# Mutating a minibinder against a Streptomyces DUF3846 protein

The surface this binder covers on its target, a DUF3846 domain-containing protein from Streptomyces, is mostly loop, with a short stretch of helix. It offers hydrophobic side chains alongside a pair of acidic ones. The binder is a helical miniprotein of 64 residues.

Target sequence: MSPTKAVEFGLVIQPDGWFELADWTPNTTPAATLGCDLTHPIPLSREITLWVDEDALMNGRPVNAPATPVLRSLGAIQFPYFGAVLLTGPTDHDTACEANGLREDQALALIEQYLTRAAVKVPQQRTC

Starting binder sequence: MNEEEAIREMQSIAANMSLEESIRTVKEIIARLKREGKPENEVLIHMFEVMLMLVERRLARERQ

Structure prediction before any mutation:
Amino acid sequence: MSPTKAVEFGLVIQPDGWFELADWTPNTTPAATLGCDLTHPIPLSREITLWVDEDALMNGRPVNAPATPVLRSLGAIQFPYFGAVLLTGPTDHDTACEANGLREDQALALIEQYLTRAAVKVPQQRTC
Amino acid sequence: MNEEEAIREMQSIAANMSLEESIRTVKEIIARLKREGKPENEVLIHMFEVMLMLVERRLARERQ
């Protein structure tokens, strides 16, 4: 049996604290994964790239407070990141629109770091 | 001004102003923070400088 390629992932974290792994295939792009027109890559290390929606602030998205502690621990500068964020493997420097996926062990380690660092509690309900 | 207040100000500007108004307002805020000369303003100045870049890039895209 021929070996299959290892499955790779993107880690999406929403401003309300929800997270999910996106399957990362050769046709997957950060923009499609975040559901936005224009993304901006922020390399955090040689292995991890942060992707954000460039227009999130102007489109009225809230600050991603749940993601901020893990992003800081990974090397992100002190800055409010708005809207959903995406963590991937390294970007292709020639295009800056494509990224390699995370290996499964990387993705699981990032989830563990996220859960450990986030005070991930969405307000239970709002009453007027 | 602290970081929470700056974030609220950024969001208010984005929600209530045109791109051109936002650029003028953000530039004025940056100038004021620089004139105050407080060391704690350096992070805030950086935040608004990034906002200025993003708004300018968005305006350029809309003008084609």

All structures here are computed, and the effect of each mutation is inferred from how a modelled interface is rated, not from measurement.

The binder's first and third helices lie against the target's Leu57, Met58, Phe79, Pro80 and Phe82, while arginines on the third helix reach the target's Glu54 and Asp55. Each mutant is compared with the parent sequence, meaning the best design up to that point.

## E3H

With E3H, predicted binding to the target is reduced. Glu3, on the binder's first helix, hydrogen-bonds to the target's Gln78, whereas histidine finds no steady partner. Binder Arg58 also loses its salt bridge to target Asp55. Histidine is mostly uncharged and less flexible, so it may be a poor substitute for the carboxylate.

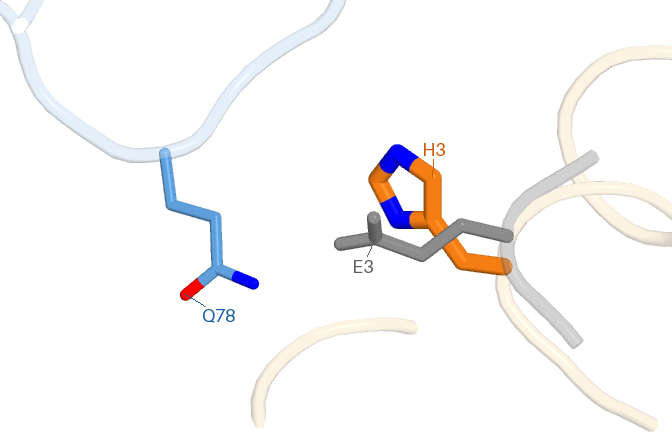
E3H beside target Gln78, with the old side chain in gray, the new one in orange and target residues in blue. Dashes in these pictures mark polar contacts in a single prediction; the text goes by what most predictions agree on, which may be fewer bonds.

## R57I

After R57I, the modelled interface is plausibly less stable. Arg57, on the binder's third helix, forms a salt bridge with target Glu54, which the short, uncharged isoleucine only grazes. Binder Arg61 loses its bridge to Glu54 too, suggesting that these arginines work together.

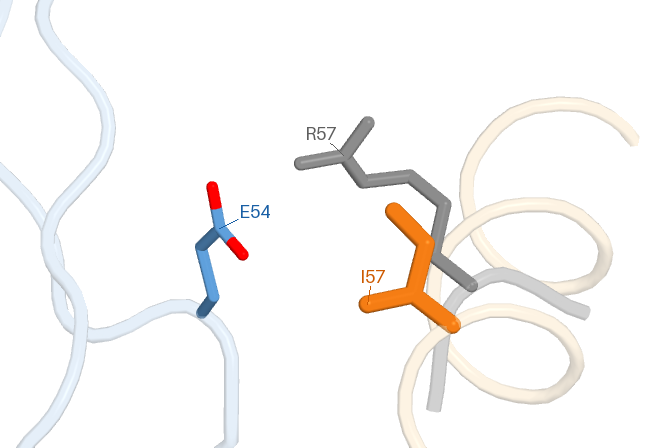
R57I with target Glu54.

## A14R

The A14R mutant is predicted to be a far poorer binder than the parent sequence. Ala14, on the first helix, rests against target Leu57. With arginine there, the binder cannot be placed reliably, so its new contacts are unknown. A long, charged side chain probably does not fit where a methyl group sat.

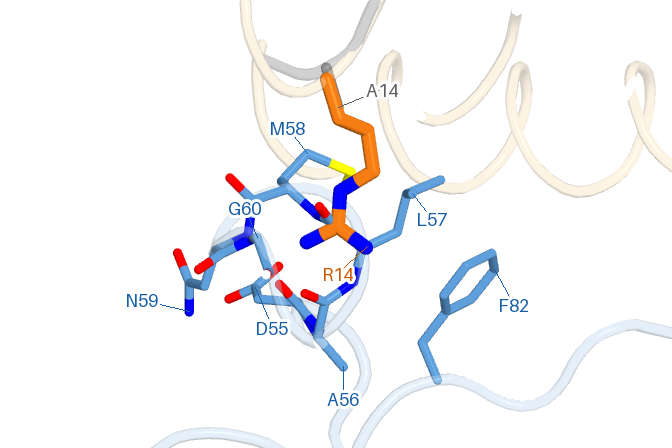
A14R laid onto the parent's pose, near target residues including Leu57, Met58 and Phe82.

## L44I

In this binder, L44I is predicted to boost binding. Neither leucine nor isoleucine at this third-helix position keeps in contact with the target, so the contacts do not explain the gain. Moving the side chain's branch point might adjust the binder's own packing. L44I is carried forward into the parent sequence.

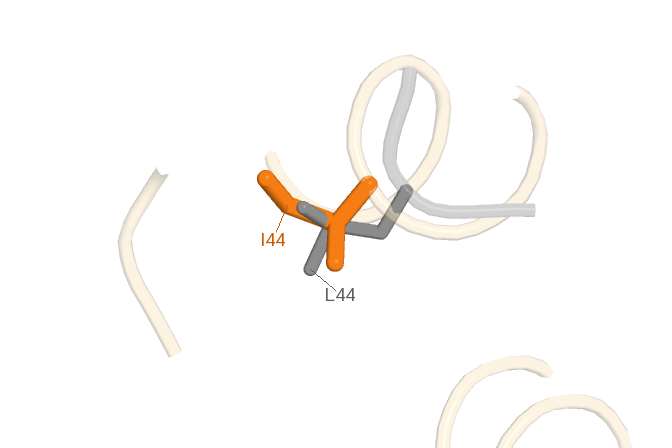
L44I, with no target residue close enough to draw.

## A14L

For A14L, the computed verdict is much worse binding. Leucine keeps alanine's contact with target Leu57 and also reaches target Met58, but binder Met10 comes away from the target's Leu57, Pro80 and Phe82. As with arginine, size is the likely problem: a larger residue here may prop the first helix off the surface.

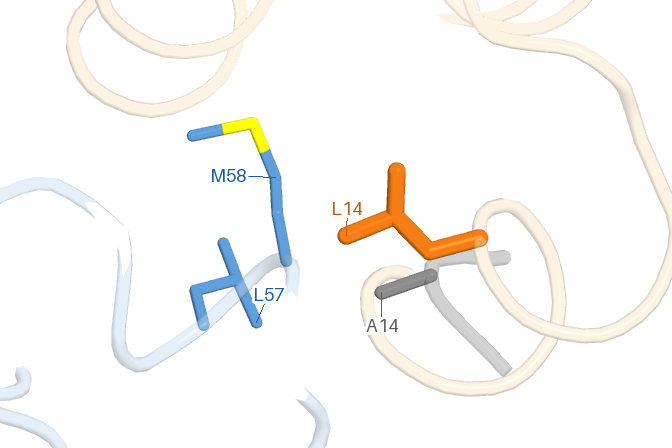
A14L with target Leu57 and Met58.

## R61Y

With R61Y, predicted binding falls sharply. Binder Arg61, near the end of the third helix, lies against target Leu38 and forms salt bridges with target Glu54 and Asp55. The mutant yields no trustworthy arrangement of the complex. Tyrosine has no positive charge to offer these acids, which may account for the loss.

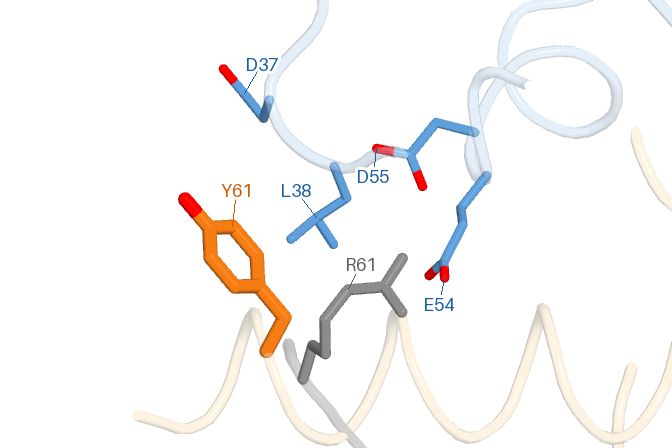
R61Y with target Asp37, Leu38, Glu54 and Asp55.

## I7W

After I7W, the modelled interface is plausibly much less stable. In the parent sequence, first-helix Ile7 sits against target Pro80. Tryptophan keeps that contact and extends to target Val63, yet binder Met10 loses Pro80 and Phe82. This resembles A14L: the bulkier residue touches more of the target but seems to unseat its neighbor.

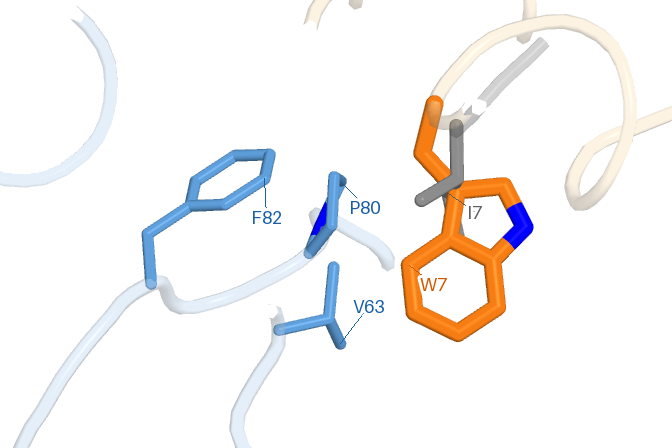
I7W with target Val63, Pro80 and Phe82.

## Q11K

The Q11K mutant is expected to bind far more weakly than the parent sequence. Both glutamine and lysine at this first-helix position lean on target Phe82, but binder Met10 loses its own contact with that ring. The added positive charge may be unwelcome here, although the contacts do not establish why.

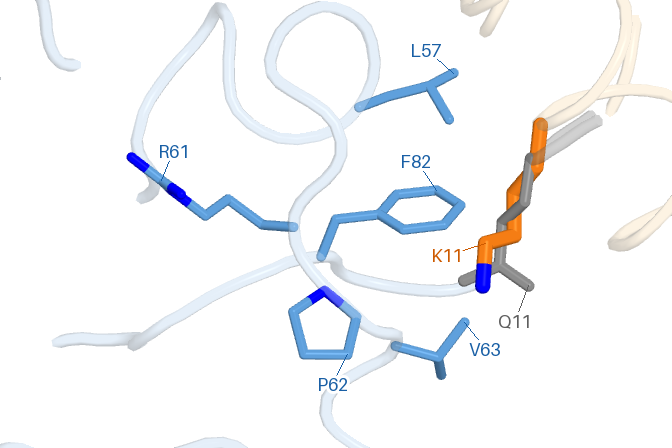
Q11K with target Leu57, Arg61, Pro62, Val63 and Phe82.

## R58L

In this binder, R58L greatly reduces predicted binding. In the current parent sequence, third-helix Arg58 lies along target Met58 and hydrogen-bonds to target Asn59. With leucine, the binder's placement becomes uncertain. Arginine combines a hydrocarbon stem with a polar tip, and leucine presumably fails because it supplies only the hydrophobic part.

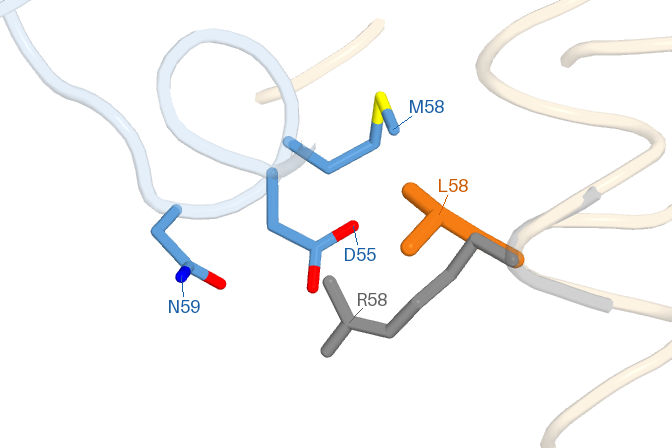
R58L laid onto the parent's pose, with target Asp55, Met58 and Asn59.

## V50T

For V50T, the computed verdict is markedly worse binding. Val50, on the third helix, touches target Phe79. Threonine does too, and binder His46 gains a contact with target Ile77, so no lost contact explains the drop. Threonine has nearly valine's shape but swaps a methyl for a hydroxyl, which may be costly to bury beside an aromatic ring.

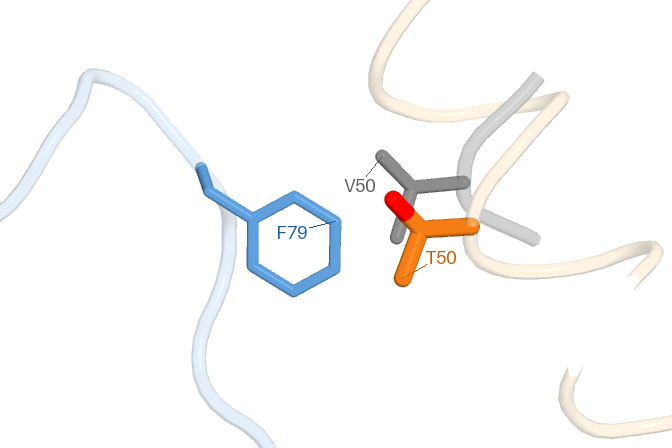
V50T with target Phe79.

## E3A

With E3A, predicted binding is greatly reduced. In the current parent sequence, binder Glu3 forms a salt bridge with target Arg72, while alanine has no lasting contact. New packing of binder Ile7 on target Val63 and binder Arg57 on target Glu54 does not compensate. Taken with E3H, this suggests that the carboxylate matters, even though its partner varies between models.

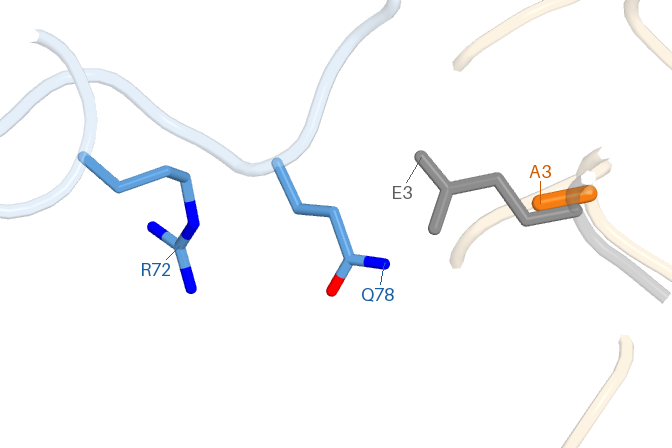
E3A with target Arg72 and Gln78.

## V50G

After V50G, the modelled interface is plausibly more stable. Valine packs against target Phe79, whereas glycine hardly reaches it. Less packing, and a residue that usually weakens helices, make this gain hard to explain from contacts. Removing the side chain might let the helix settle more comfortably, without burying a hydroxyl as threonine would. V50G joins L44I in the parent sequence.

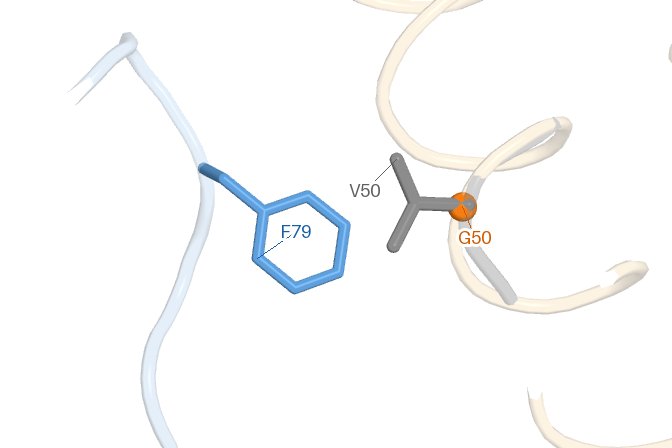
V50G with target Phe79, the old binder laid onto the new pose.

## R61W

The R61W mutant is predicted to be a much poorer binder than the parent sequence. Tryptophan keeps none of arginine's contacts with the target's Leu38, Glu54 and Asp55, and binder Arg58 loses its hydrogen bond to target Asn59. Like tyrosine, this neutral ring appears ill suited to an acidic site.

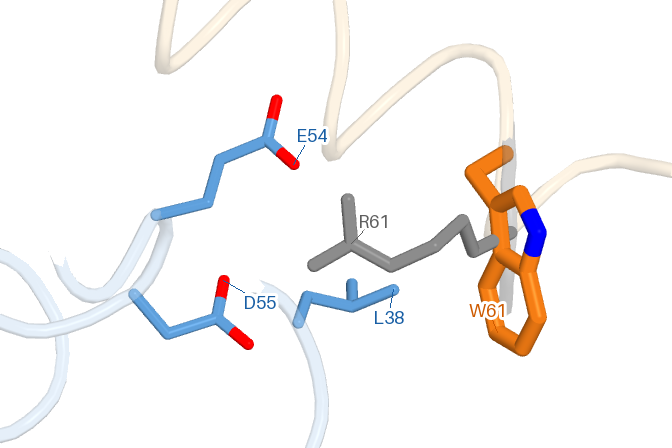
R61W with target Leu38, Glu54 and Asp55.

## R61K

In this binder, R61K strongly reduces predicted binding. Lysine retains the positive charge and the packing on target Leu38, but not the salt bridges to target Glu54 and Asp55. Charge alone therefore seems insufficient. The tyrosine, tryptophan and lysine results all fit a need for arginine's long reach and broad guanidinium group, which can span neighboring carboxylates.

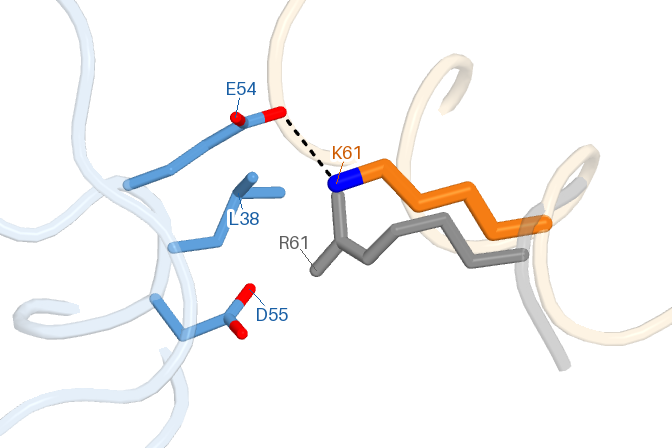
R61K with target Leu38, Glu54 and Asp55.

## E5D

For E5D, the computed verdict is that binding holds steady. Neither acid at this first-helix position has a persistent target contact, so shortening the side chain probably costs the interface little. The parent sequence keeps Glu5.

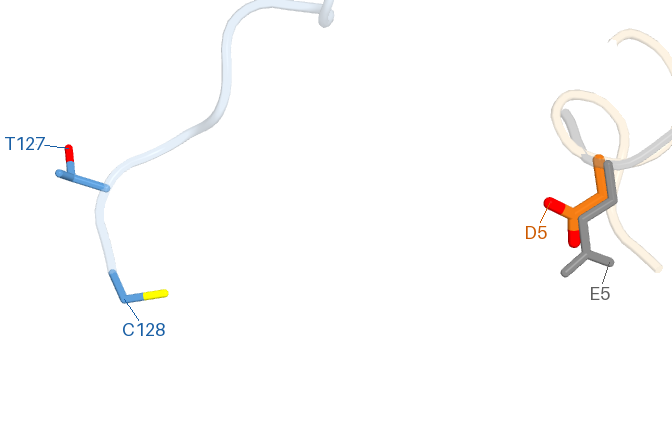
E5D with target Thr127 and Cys128.

## R8A

With R8A, predicted binding is essentially unchanged. Arg8, on the first helix, has no regular partner on the target, and neither does alanine. Unlike the arginines facing the acidic patch, it appears dispensable for binding, but the mutation brings no gain and is not kept.

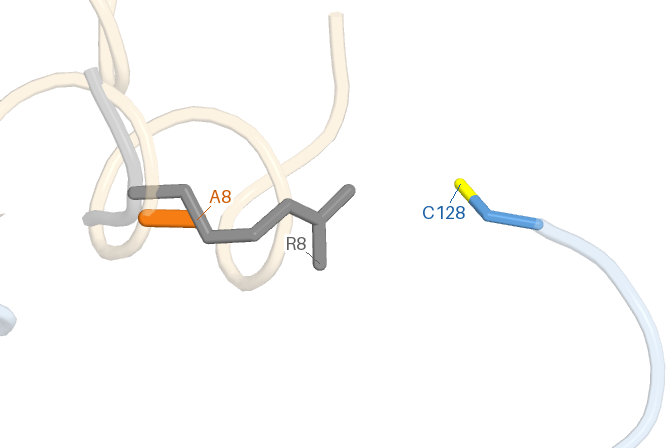
R8A with target Cys128.

## N2S

After N2S, the modelled interface is plausibly as stable as before. This position lies in the loop ahead of the binder's first helix, where neither small polar residue holds on to the target. The parent sequence retains Asn2.

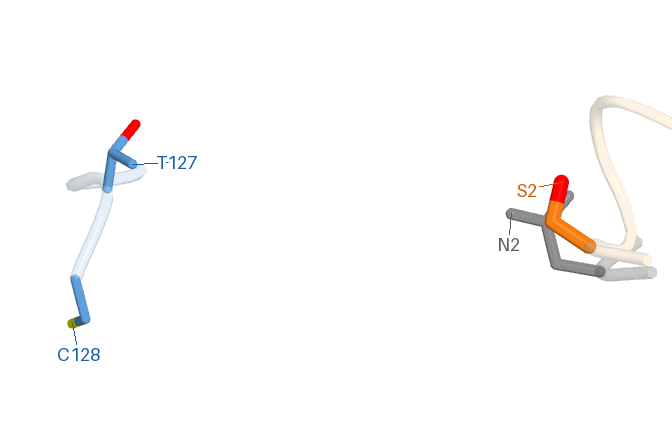
N2S with target Thr127 and Cys128.

## E56K

The E56K mutant is expected to bind about as well as the parent sequence. Although this third-helix position adjoins binder Arg57, neither glutamate nor lysine engages the target, which likely explains why reversing the charge is tolerated. The mutation is not carried forward.

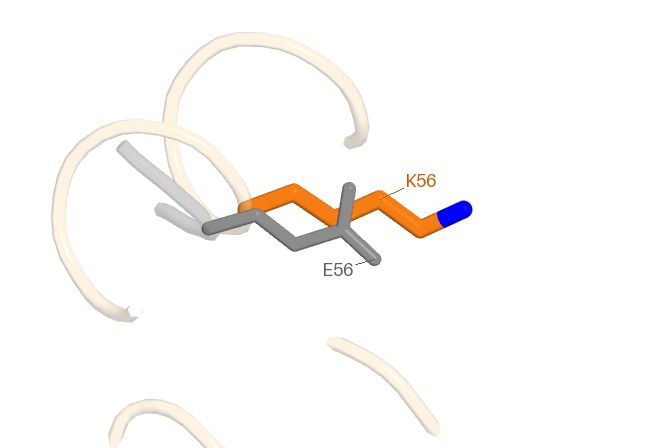
E56K, with no target residue near enough to draw.

## The final design

The best design is L44I/V50G. It is predicted to bind far better than the starting sequence, and its interface is modelled with confidence.

Final binder sequence: MNEEEAIREMQSIAANMSLEESIRTVKEIIARLKREGKPENEVIIHMFEGMLMLVERRLARERQ

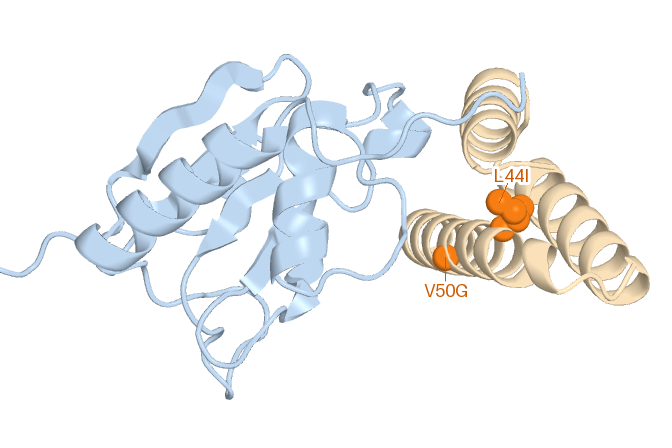
The final complex, with the target in pale blue, the binder in pale orange and the changed positions, 44 and 50, marked by orange spheres.

## What this target wants from a binder

The predictions favor a close fit over the hydrophobic patch. Binder Ile7, Met10, Gln11 and Ala14 together cover target Leu57, Pro80 and Phe82, with a tiny side chain preferred at 14, a moderate aliphatic one at 7 and neutral glutamine over lysine at 11. Binder Val43, Met47, Met51, Leu54 and Val55 add packing on target Gln78, Pro80, Leu57, Glu54 and Met58, respectively, though they were not mutated.

On the polar side, the predictions favor arginine at binder positions 57, 58 and 61, facing target Glu54, Asp55 and Asn59. Glutamate is preferred at binder position 3, although it shows no steady contact in the final model. Isoleucine at 44 and glycine at 50 are favored for reasons the contacts leave open, while binder positions 2, 5, 8 and 56 tolerate the changes tried.

The changes to avoid, by these predictions, are added bulk that disturbs binder Met10, threonine beside target Phe79, and replacement of the interface arginines, even by lysine at position 61.